Antibody substitutions at the surface of a bacterial transposase

Our target is a bacterial transposase of the IS200/IS605 family, with this sequence: MRNNNNSVSTLQYHIVWCTKYRHPVLTGAVEVETKTILAQTCTEYGWTLKAIEVMPEHVHLFLEASPDDAPSSIARTLKSISAVHIFTAFPKLKERKFWGSGLWSKGCYYGSVGAITEESVKKYIENQKSNIGGTE

The site is one face of a helix, together with a neighbouring strand and nearby loops. Against it we have an antibody Fv, which starts as: VH: QVQLVQSGAEVKKPGASVKVSCKASGYTFEKYLIHWVRQAPGQGLEWMGYIDPYDDITKYNEKFKGKATMTSDTSASTAYMELSSLRSDDTAVYYCARLNIGGFLSFDYWGQGTTVTVSS VL: DIVMTQSPSTLSASVGDRVTITCKASQSITLFSAWYQQKPGKAPKLLISDASKLQSGVPSRFSGSGSGTEFTLTISSLQPDDFATYFCQQSWSLPYTFGQGTKLEIK

A model of the two together, with the target as the first chain:
């Protein structure tokens, strides 16, 4: 497709998701591998990673993608691929912390540039703490 | 202030071993990876591997597997690298460096370097 | 292994000059690029991370740009303290690799 005003379309998203049970496991070598796998997956799928932060219990990506790529589908792909690679690289992590479960909590938080605030991200993360105490 | 202070220069004969230390201060030692980088005389920088002081997970550049052994002592906030079966081409300055945990990966603090000289 | 190729290998310049050092990666590393300054007998010092993020305490005359395979370090007005060797580095994949270095000399 040739690029012109009617055909140029990319969208920028913030995407945030948490580890299952909010286990604070994304540190040290796990953090490095998580950043690497997520960035490489973005490249393979044609998503331009603009910024990445990995906290012990959550991931925050700022990326650019085609409007044809729904942010929920982007997050699902990133979560699925990264979970397999992390559990392969750190099998004791799965055995000790995530027996019978996946690495990531269901769902994600996302929004376009200008719709995301520090307060809205904090509220999403805090609601994952509530879910740890009573669910799944 | 974050600091990484390395052990002093070493002169060794071929076949010997050397153990370089890297004492960290000014931050929580087990929260950051310690990487090792070497610089042979007149050469550039070459990544050797890392240790995660939290659980002693290591990764080595394949070139240095069997040559280098990385360990840590969290109670002393110190990382170590031992080089075995030294040869003259192991002569270099060896640096420890901390991997920054924000954003994309980079080395934000470096030790002053330890010169290891292997001569007959 | 990703090869990082710097140019030039040596650069002669005068105080006040604007200089640019280029680094090319053998494959895309997106924004996993950093620049270091090294003076004789000293450890490298981080100048630029994330391809373009200036580190705290580094003078604003230093800037970095690029993404993918091509990266530049620019010094807008050289000062005497800037004569050193500069290295680019990739952290996209293990083993991490550095450029061969650019020695910036006084003319």
């Amino acid at each position: 497709m040739r690029n012109n005003n009617n055909s140029v379309s990319t969208l920028q998203y913030h995407i945030v998701w948490c580890t299952k049970y909010r286990h604070p496991v994304l540190t040290g070598a796990v953090e490095v591998e998580t950043k690497t796998i997520l960035a490489q997956t973005c490249t393979e799928y044609g998503w331009t990673l603009k910024a990445i932060e990995v906290m012990p219990e959550h991931v925050h990506l700022f990326l650019e993608a085609s409007p044809d790529d729904a942010p929920s589908s982007i997050a699902r792909t990133l979560k699925s691929i990264s979970a397999v690679h992390i559990f392969t690289a750190f099998p004791k992590l799965k055995e000790r912390k995530f027996w019978g479960s996946g690495l990531w909590s269901k769902g994600c938080y996302y929004g376009s540039v200008g719709a995301i605030t520090e307060e809205s991200v904090k509220k999403y993360i805090e609601n994952q703490k509530s879910n740890i105490g009573g669910t799944e | 202030q974050v600091q990484l202070v390395q052990s002093g220069a070493e002169v060794k004969k071929p076949g010997a071993s050397v153990k370089v230390s890297c004492k960290a201060s000014g931050y929580t030692f087990e929260k950051y990876l310690i990487h090792w980088v070497r610089q042979a005389p007149g050469q550039g920088l070459e990544w050797m591997g890392y240790i995660d002081p939290y659980d002693d997970i290591t990764k080595y550049n394949e070139k240095f597997k069997g040559k280098a052994t990385m360990t840590s002592d969290t109670s002393a906030s110190t990382a170590y690298m031992e080089l075995s079966s030294l040869r003259s081409d192991d002569t270099a300055v060896y640096y420890c460096a901390r991997l920054n945990i924000g954003g994309f990966l980079s080395f934000d603090y470096w030790g002053q370097g330890t010169t290891v000289t292997v001569s007959s | 292994d990703i090869v990082m190729t710097q140019s030039p290998s040596t650069l002669s310049a005068s105080v006040g000059d604007r200089v640019t050092i280029t680094c090319k990666a053998s494959q895309s590393i997106t924004l996993f690029s950093a620049w270091y300054q090294q003076k004789p007998g000293k450890a490298p010092k981080l100048l630029i991370s994330d391809a373009s993020k200036l580190q705290s305490g580094v003078p604003s005359r230093f800037s970095g740009s690029g993404s993918g395979t091509e990266f530049t370090l620019t010094i807008s007005s050289l000062q005497p303290d800037d004569f050193a060797t500069y290295f680019c580095q990739q952290s996209w994949s293990l083993p991490y690799t550095f450029g061969q270095g650019t020695k910036l000399e006084i003319k």

The target's helix presents residues from Ala29 to Thr43, its strand offers Leu49 through Ile52, and its loops add Gly28 and Phe90. Antibody residues carry H: or L: for the heavy or light chain and are numbered sequentially along each; target residues have no prefix. Every structure here, and every gain, loss or tie, is computed rather than measured. Each design is made from the best so far, which we call the template.

We begin with H:Ile57→Tyr in CDR-H2, where isoleucine rests against Phe90. Would you call the effect on affinity enhancing, neutral or detrimental? Enhancing, by prediction, and this design becomes the template. Tyrosine keeps Phe90 and also reaches Ala29, so its broad ring probably bridges the loop and the helix better.

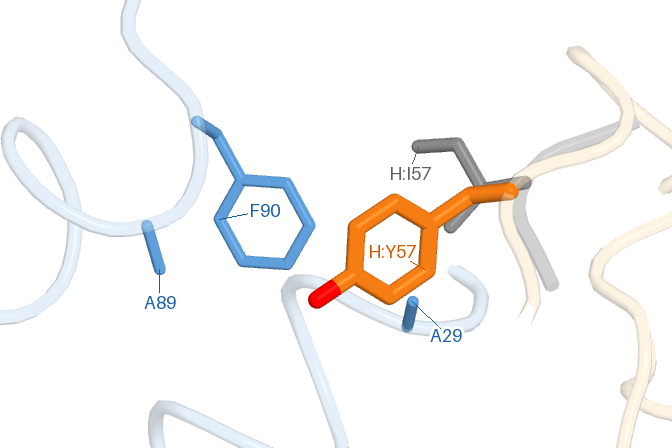
H:Ile57→Tyr beside Ala29, Ala89 and Phe90, with the old side chain gray, the new one orange and target residues blue. These views use one predicted model apiece and draw its polar contacts as dashes; some don't hold up in repeat predictions, and the text doesn't count them.

Now take H:Asp52→Ala with H:Phe104→Tyr. The CDR-H2 aspartate touches Gly28 and Ala29 and hydrogen-bonds to the Ala29 backbone, while the CDR-H3 phenylalanine lies along Leu49 through Ile52. Does the pair weaken the interaction? Yes, the predicted weakening is large, and we keep the template. No reliable pose emerges. Alanine cannot make that side-chain hydrogen bond, and the added hydroxyl may fit poorly against the strand, but we cannot divide the blame.

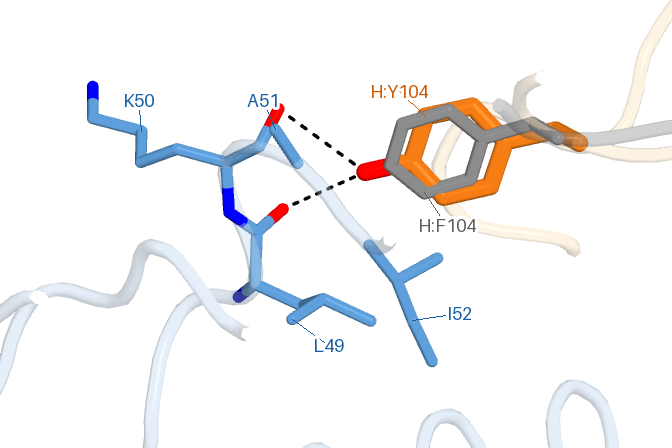
H:Phe104→Tyr with Leu49, Lys50, Ala51 and Ile52.

If we swap in H:Tyr57→Phe, where tyrosine meets Ala29 and Phe90, does the antibody hold on any differently? Not really; the modelled hold is about the same, and tyrosine stays. Phenylalanine touches the same residues, which suggests that the ring matters here and the hydroxyl adds little.

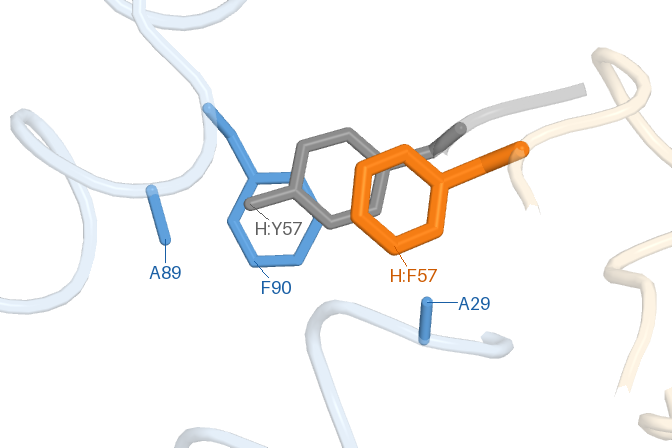
H:Tyr57→Phe with Ala29, Ala89 and Phe90.

Suppose you could order H:Leu105→Gln, replacing a CDR-H3 leucine that sits against Val32 and Lys35. Would it bind better or worse than the template? Far worse, the prediction says, so leucine stays. Glutamine still touches both residues, so the contacts alone do not explain the drop. A polar amide may be costly to bury against valine and the hydrocarbon stem of lysine.

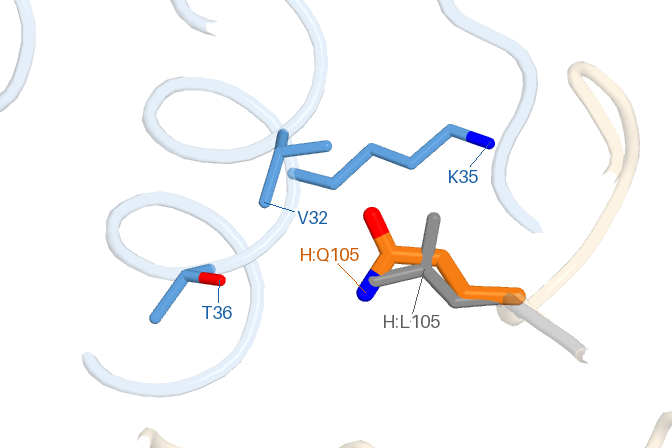
H:Leu105→Gln with Val32, Lys35 and Thr36.

In CDR-L3, L:Trp92 covers Ala39, Gln40 and Thr43 and makes a backbone hydrogen bond to Gln40. Might L:Trp92→Arg bind more poorly? Yes, poorer binding is expected, and the template stands. Arginine retains only Ala39. A flexible, charged chain seems a poor replacement for a flat ring across this stretch of helix.

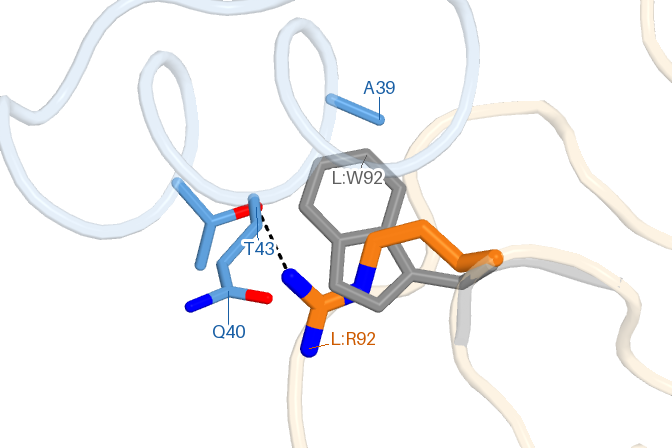
L:Trp92→Arg with Ala39, Gln40 and Thr43, the old antibody laid onto the new pose.

In CDR-H1, H:Leu33 nestles against Gly28, Ala29 and Val32. How would you classify H:Leu33→Gln: enhancing, neutral or detrimental? Strongly detrimental to computed affinity, so we leave it behind. The antibody cannot be placed with confidence, leaving no new contacts to read. Presumably this small, nonpolar patch offers an amide little in return for shedding water.

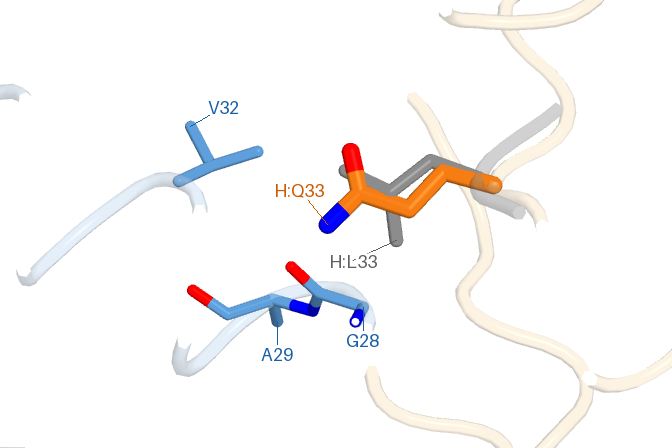
H:Leu33→Gln laid onto the template's pose, with Gly28, Ala29 and Val32.

What about H:Leu33→Tyr, replacing that same leucine on that same patch: does it weaken the interaction? Yes, greatly in the model, and leucine remains. Again the pose is uncertain. The ring may be too bulky, and together these two designs suggest a need for both nonpolar character and modest size.

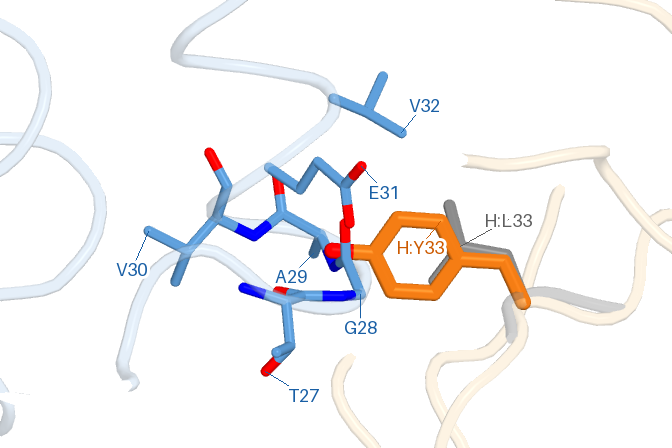
H:Leu33→Tyr laid onto the template's pose, with Thr27 through Val32.

In CDR-L1, L:Phe32 leans on Ala39. With L:Phe32→His swapped in, does the hold change? Yes, the antibody is predicted to lose much of its hold, so phenylalanine is kept. There is no trustworthy pose to inspect, but a smaller, more polar ring may cover the alanine's methyl group less well.

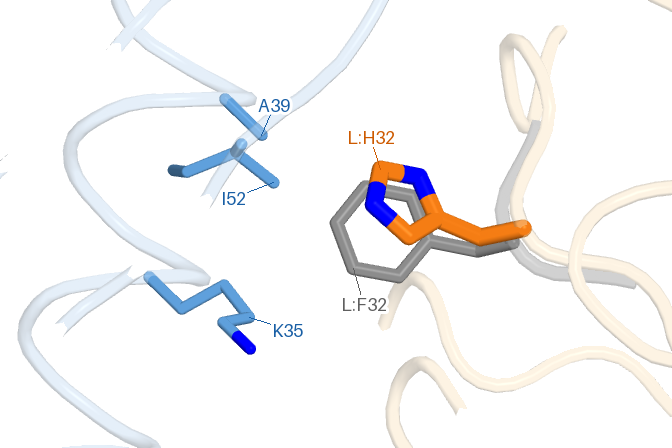
L:Phe32→His laid onto the template's pose, with Lys35, Ala39 and Ile52.

Imagine ordering H:Asp52→Tyr, which replaces the aspartate that touches Gly28 and bonds to the Ala29 backbone. Better or worse than the template? Much worse in predicted binding, and we pass it over. Tyrosine touches Thr27 and Gly28 and hydrogen-bonds to Thr27, but lets go of Ala29. A short carboxylate suits the exposed backbone amides at the start of a helix, which may be why the new bond does not compensate.

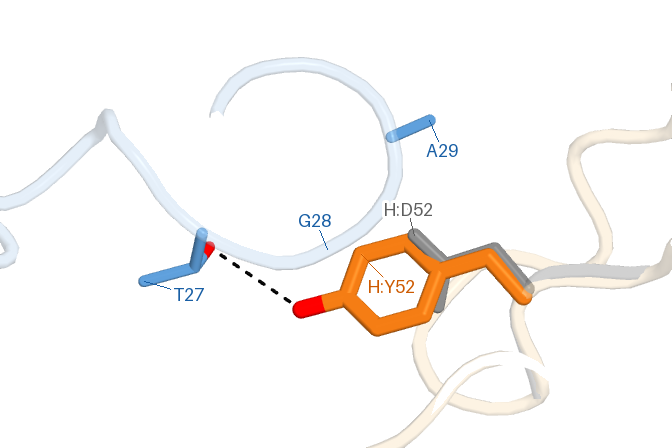
H:Asp52→Tyr with Thr27, Gly28 and Ala29, the old antibody laid onto the new pose.

Back in CDR-H3, H:Ile101 lies against Glu31 and makes a backbone hydrogen bond to Lys35. Should we expect H:Ile101→Thr to bind more poorly? No, it is predicted to bind better, and it becomes the template. Threonine keeps both interactions and adds a hydrogen bond to Glu31, although L:Leu31 loses a contact with Lys50. A hydroxyl is plausibly a better neighbour for a carboxylate than pure hydrocarbon is.

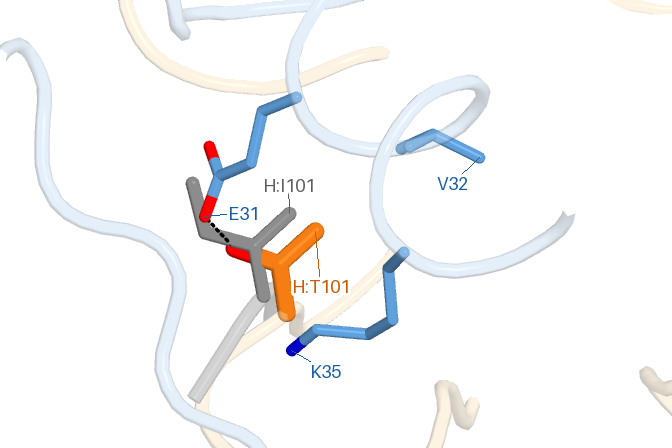
H:Ile101→Thr with Glu31, Val32 and Lys35.

Consider H:Leu99→Asn with H:Phe104→Tyr, both in CDR-H3, where the leucine touches Val32 and the phenylalanine spans the strand. Enhancing, neutral or detrimental? Heavily detrimental, as computed, and neither is carried forward. Asparagine makes no stable contact, and tyrosine keeps only Ile52. H:Thr101 loses its bonds to Glu31 and Lys35, and H:Asp52 leaves Gly28, while H:Gly102 gains a backbone bond to Glu31 and L:Leu31 regains Lys50. The loop seems to settle differently, and either substitution could be responsible.

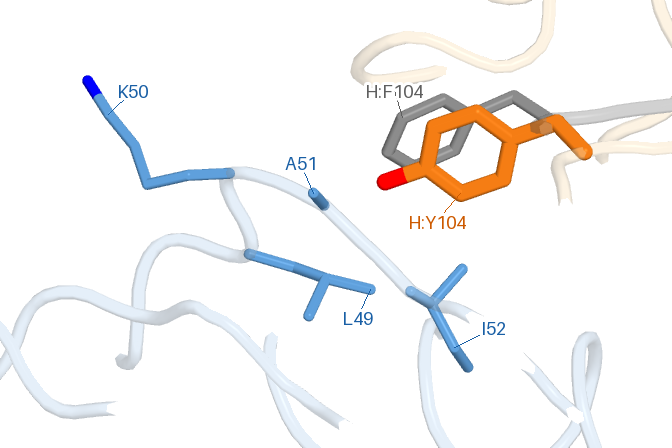
H:Phe104→Tyr with the strand from Leu49 to Ile52.

In CDR-L3, combine L:Trp92→Phe with L:Leu94→Trp. The old tryptophan covers Ala39, Gln40 and Thr43, whereas the leucine has no lasting contact with the target. Does this weaken the interaction? No, the modelled interaction tightens, and both enter the template. L:Phe92 preserves the old contacts, including the backbone bond, while L:Trp94 reaches Val32 and hydrogen-bonds to Glu33. Elsewhere, L:Leu31 picks up Lys50 and H:Asp52 loses Gly28. The new tryptophan's reach is a tempting explanation, but neither substitution is tested alone.

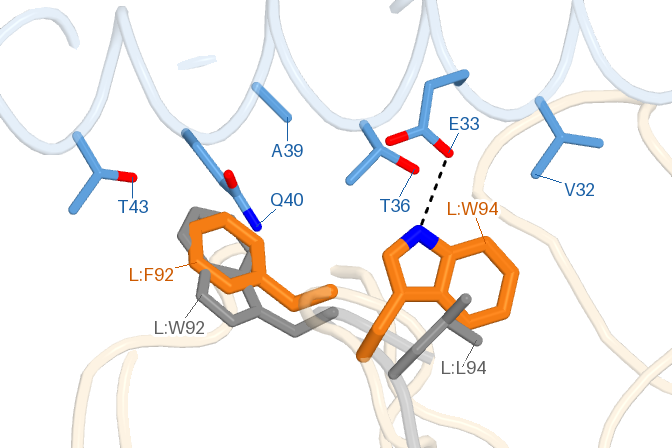
L:Trp92→Phe and L:Leu94→Trp with Val32, Glu33, Thr36, Ala39, Gln40 and Thr43.

In CDR-H3, H:Gly103 makes a backbone bond to Lys35, while L:Phe92 lies over Ala39, Gln40 and Thr43. If we swap in H:Gly103→His and L:Phe92→Trp, is the hold any different? Yes, the predicted hold loosens, and the template is unchanged. Tryptophan matches phenylalanine's contacts. Histidine keeps the Lys35 bond, touches Ala51 and Glu53, and bonds to the Ile52 backbone, and H:Gly102 gains a backbone bond to Lys35. Yet H:Phe104 loses Leu49 and Lys50, and H:Leu105 loses Lys35. The lost packing may outweigh the new bonds, though we cannot pin that on either substitution.

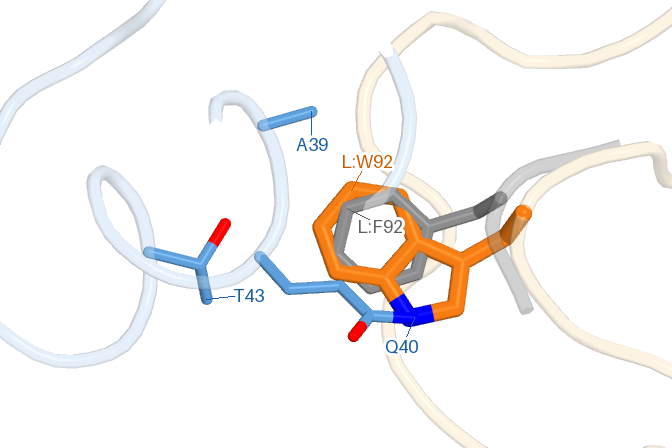
L:Phe92→Trp with Ala39, Gln40 and Thr43.

Would you order H:Gly102→Gln with H:Gly103→Arg? The first glycine only grazes Lys35, and the second bonds to it through the backbone. Is binding better or worse than the template's? Neither; it is computed to be about the same, and the glycines stay. Glutamine brushes Lys35 and Glu53. Arginine makes backbone bonds to both and lies against Glu126, forming a salt bridge, but H:Phe104 again loses Leu49 and Lys50. Gains and losses may roughly cancel.

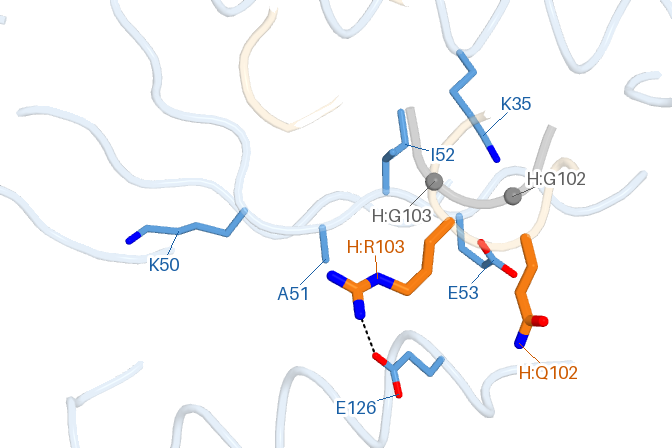
H:Gly102→Gln and H:Gly103→Arg with Lys35, Lys50 through Glu53, and Glu126.

The best design therefore carries H:Ile57→Tyr, H:Ile101→Thr, L:Trp92→Phe and L:Leu94→Trp. Its interface is modelled with confidence, and it is predicted to bind far better than the start. Its sequence is: VH: QVQLVQSGAEVKKPGASVKVSCKASGYTFEKYLIHWVRQAPGQGLEWMGYIDPYDDYTKYNEKFKGKATMTSDTSASTAYMELSSLRSDDTAVYYCARLNTGGFLSFDYWGQGTTVTVSS VL: DIVMTQSPSTLSASVGDRVTITCKASQSITLFSAWYQQKPGKAPKLLISDASKLQSGVPSRFSGSGSGTEFTLTISSLQPDDFATYFCQQSFSWPYTFGQGTKLEIK

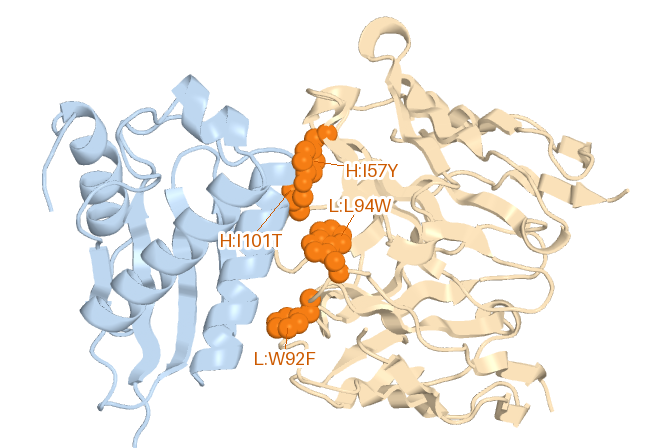
The whole final complex, with the target pale blue, the antibody pale orange and side chains that differ from the start as orange spheres.

So what does this target want? Along the helix, the predictions favor nonpolar cover: leucines at H:33 and H:105 around Val32, phenylalanine at L:32, and an aromatic ring at L:92. They favor tyrosine or phenylalanine at H:57, between Ala29 and Phe90, and short polar side chains where a partner awaits: H:Asp52 for the Ala29 backbone and H:Thr101 for Glu31. On the evidence of paired substitutions only, they also favor H:Leu99 on Val32, L:Trp94 at Val32 and Glu33, and H:Phe104 along the strand.

They disfavor polar or charged replacements on the nonpolar patches, and tyrosine's bulk at H:33 or H:52. Larger residues at H:102 and H:103 bring no predicted gain in the combinations tried, so weigh any new contact there against the packing its neighbours may give up.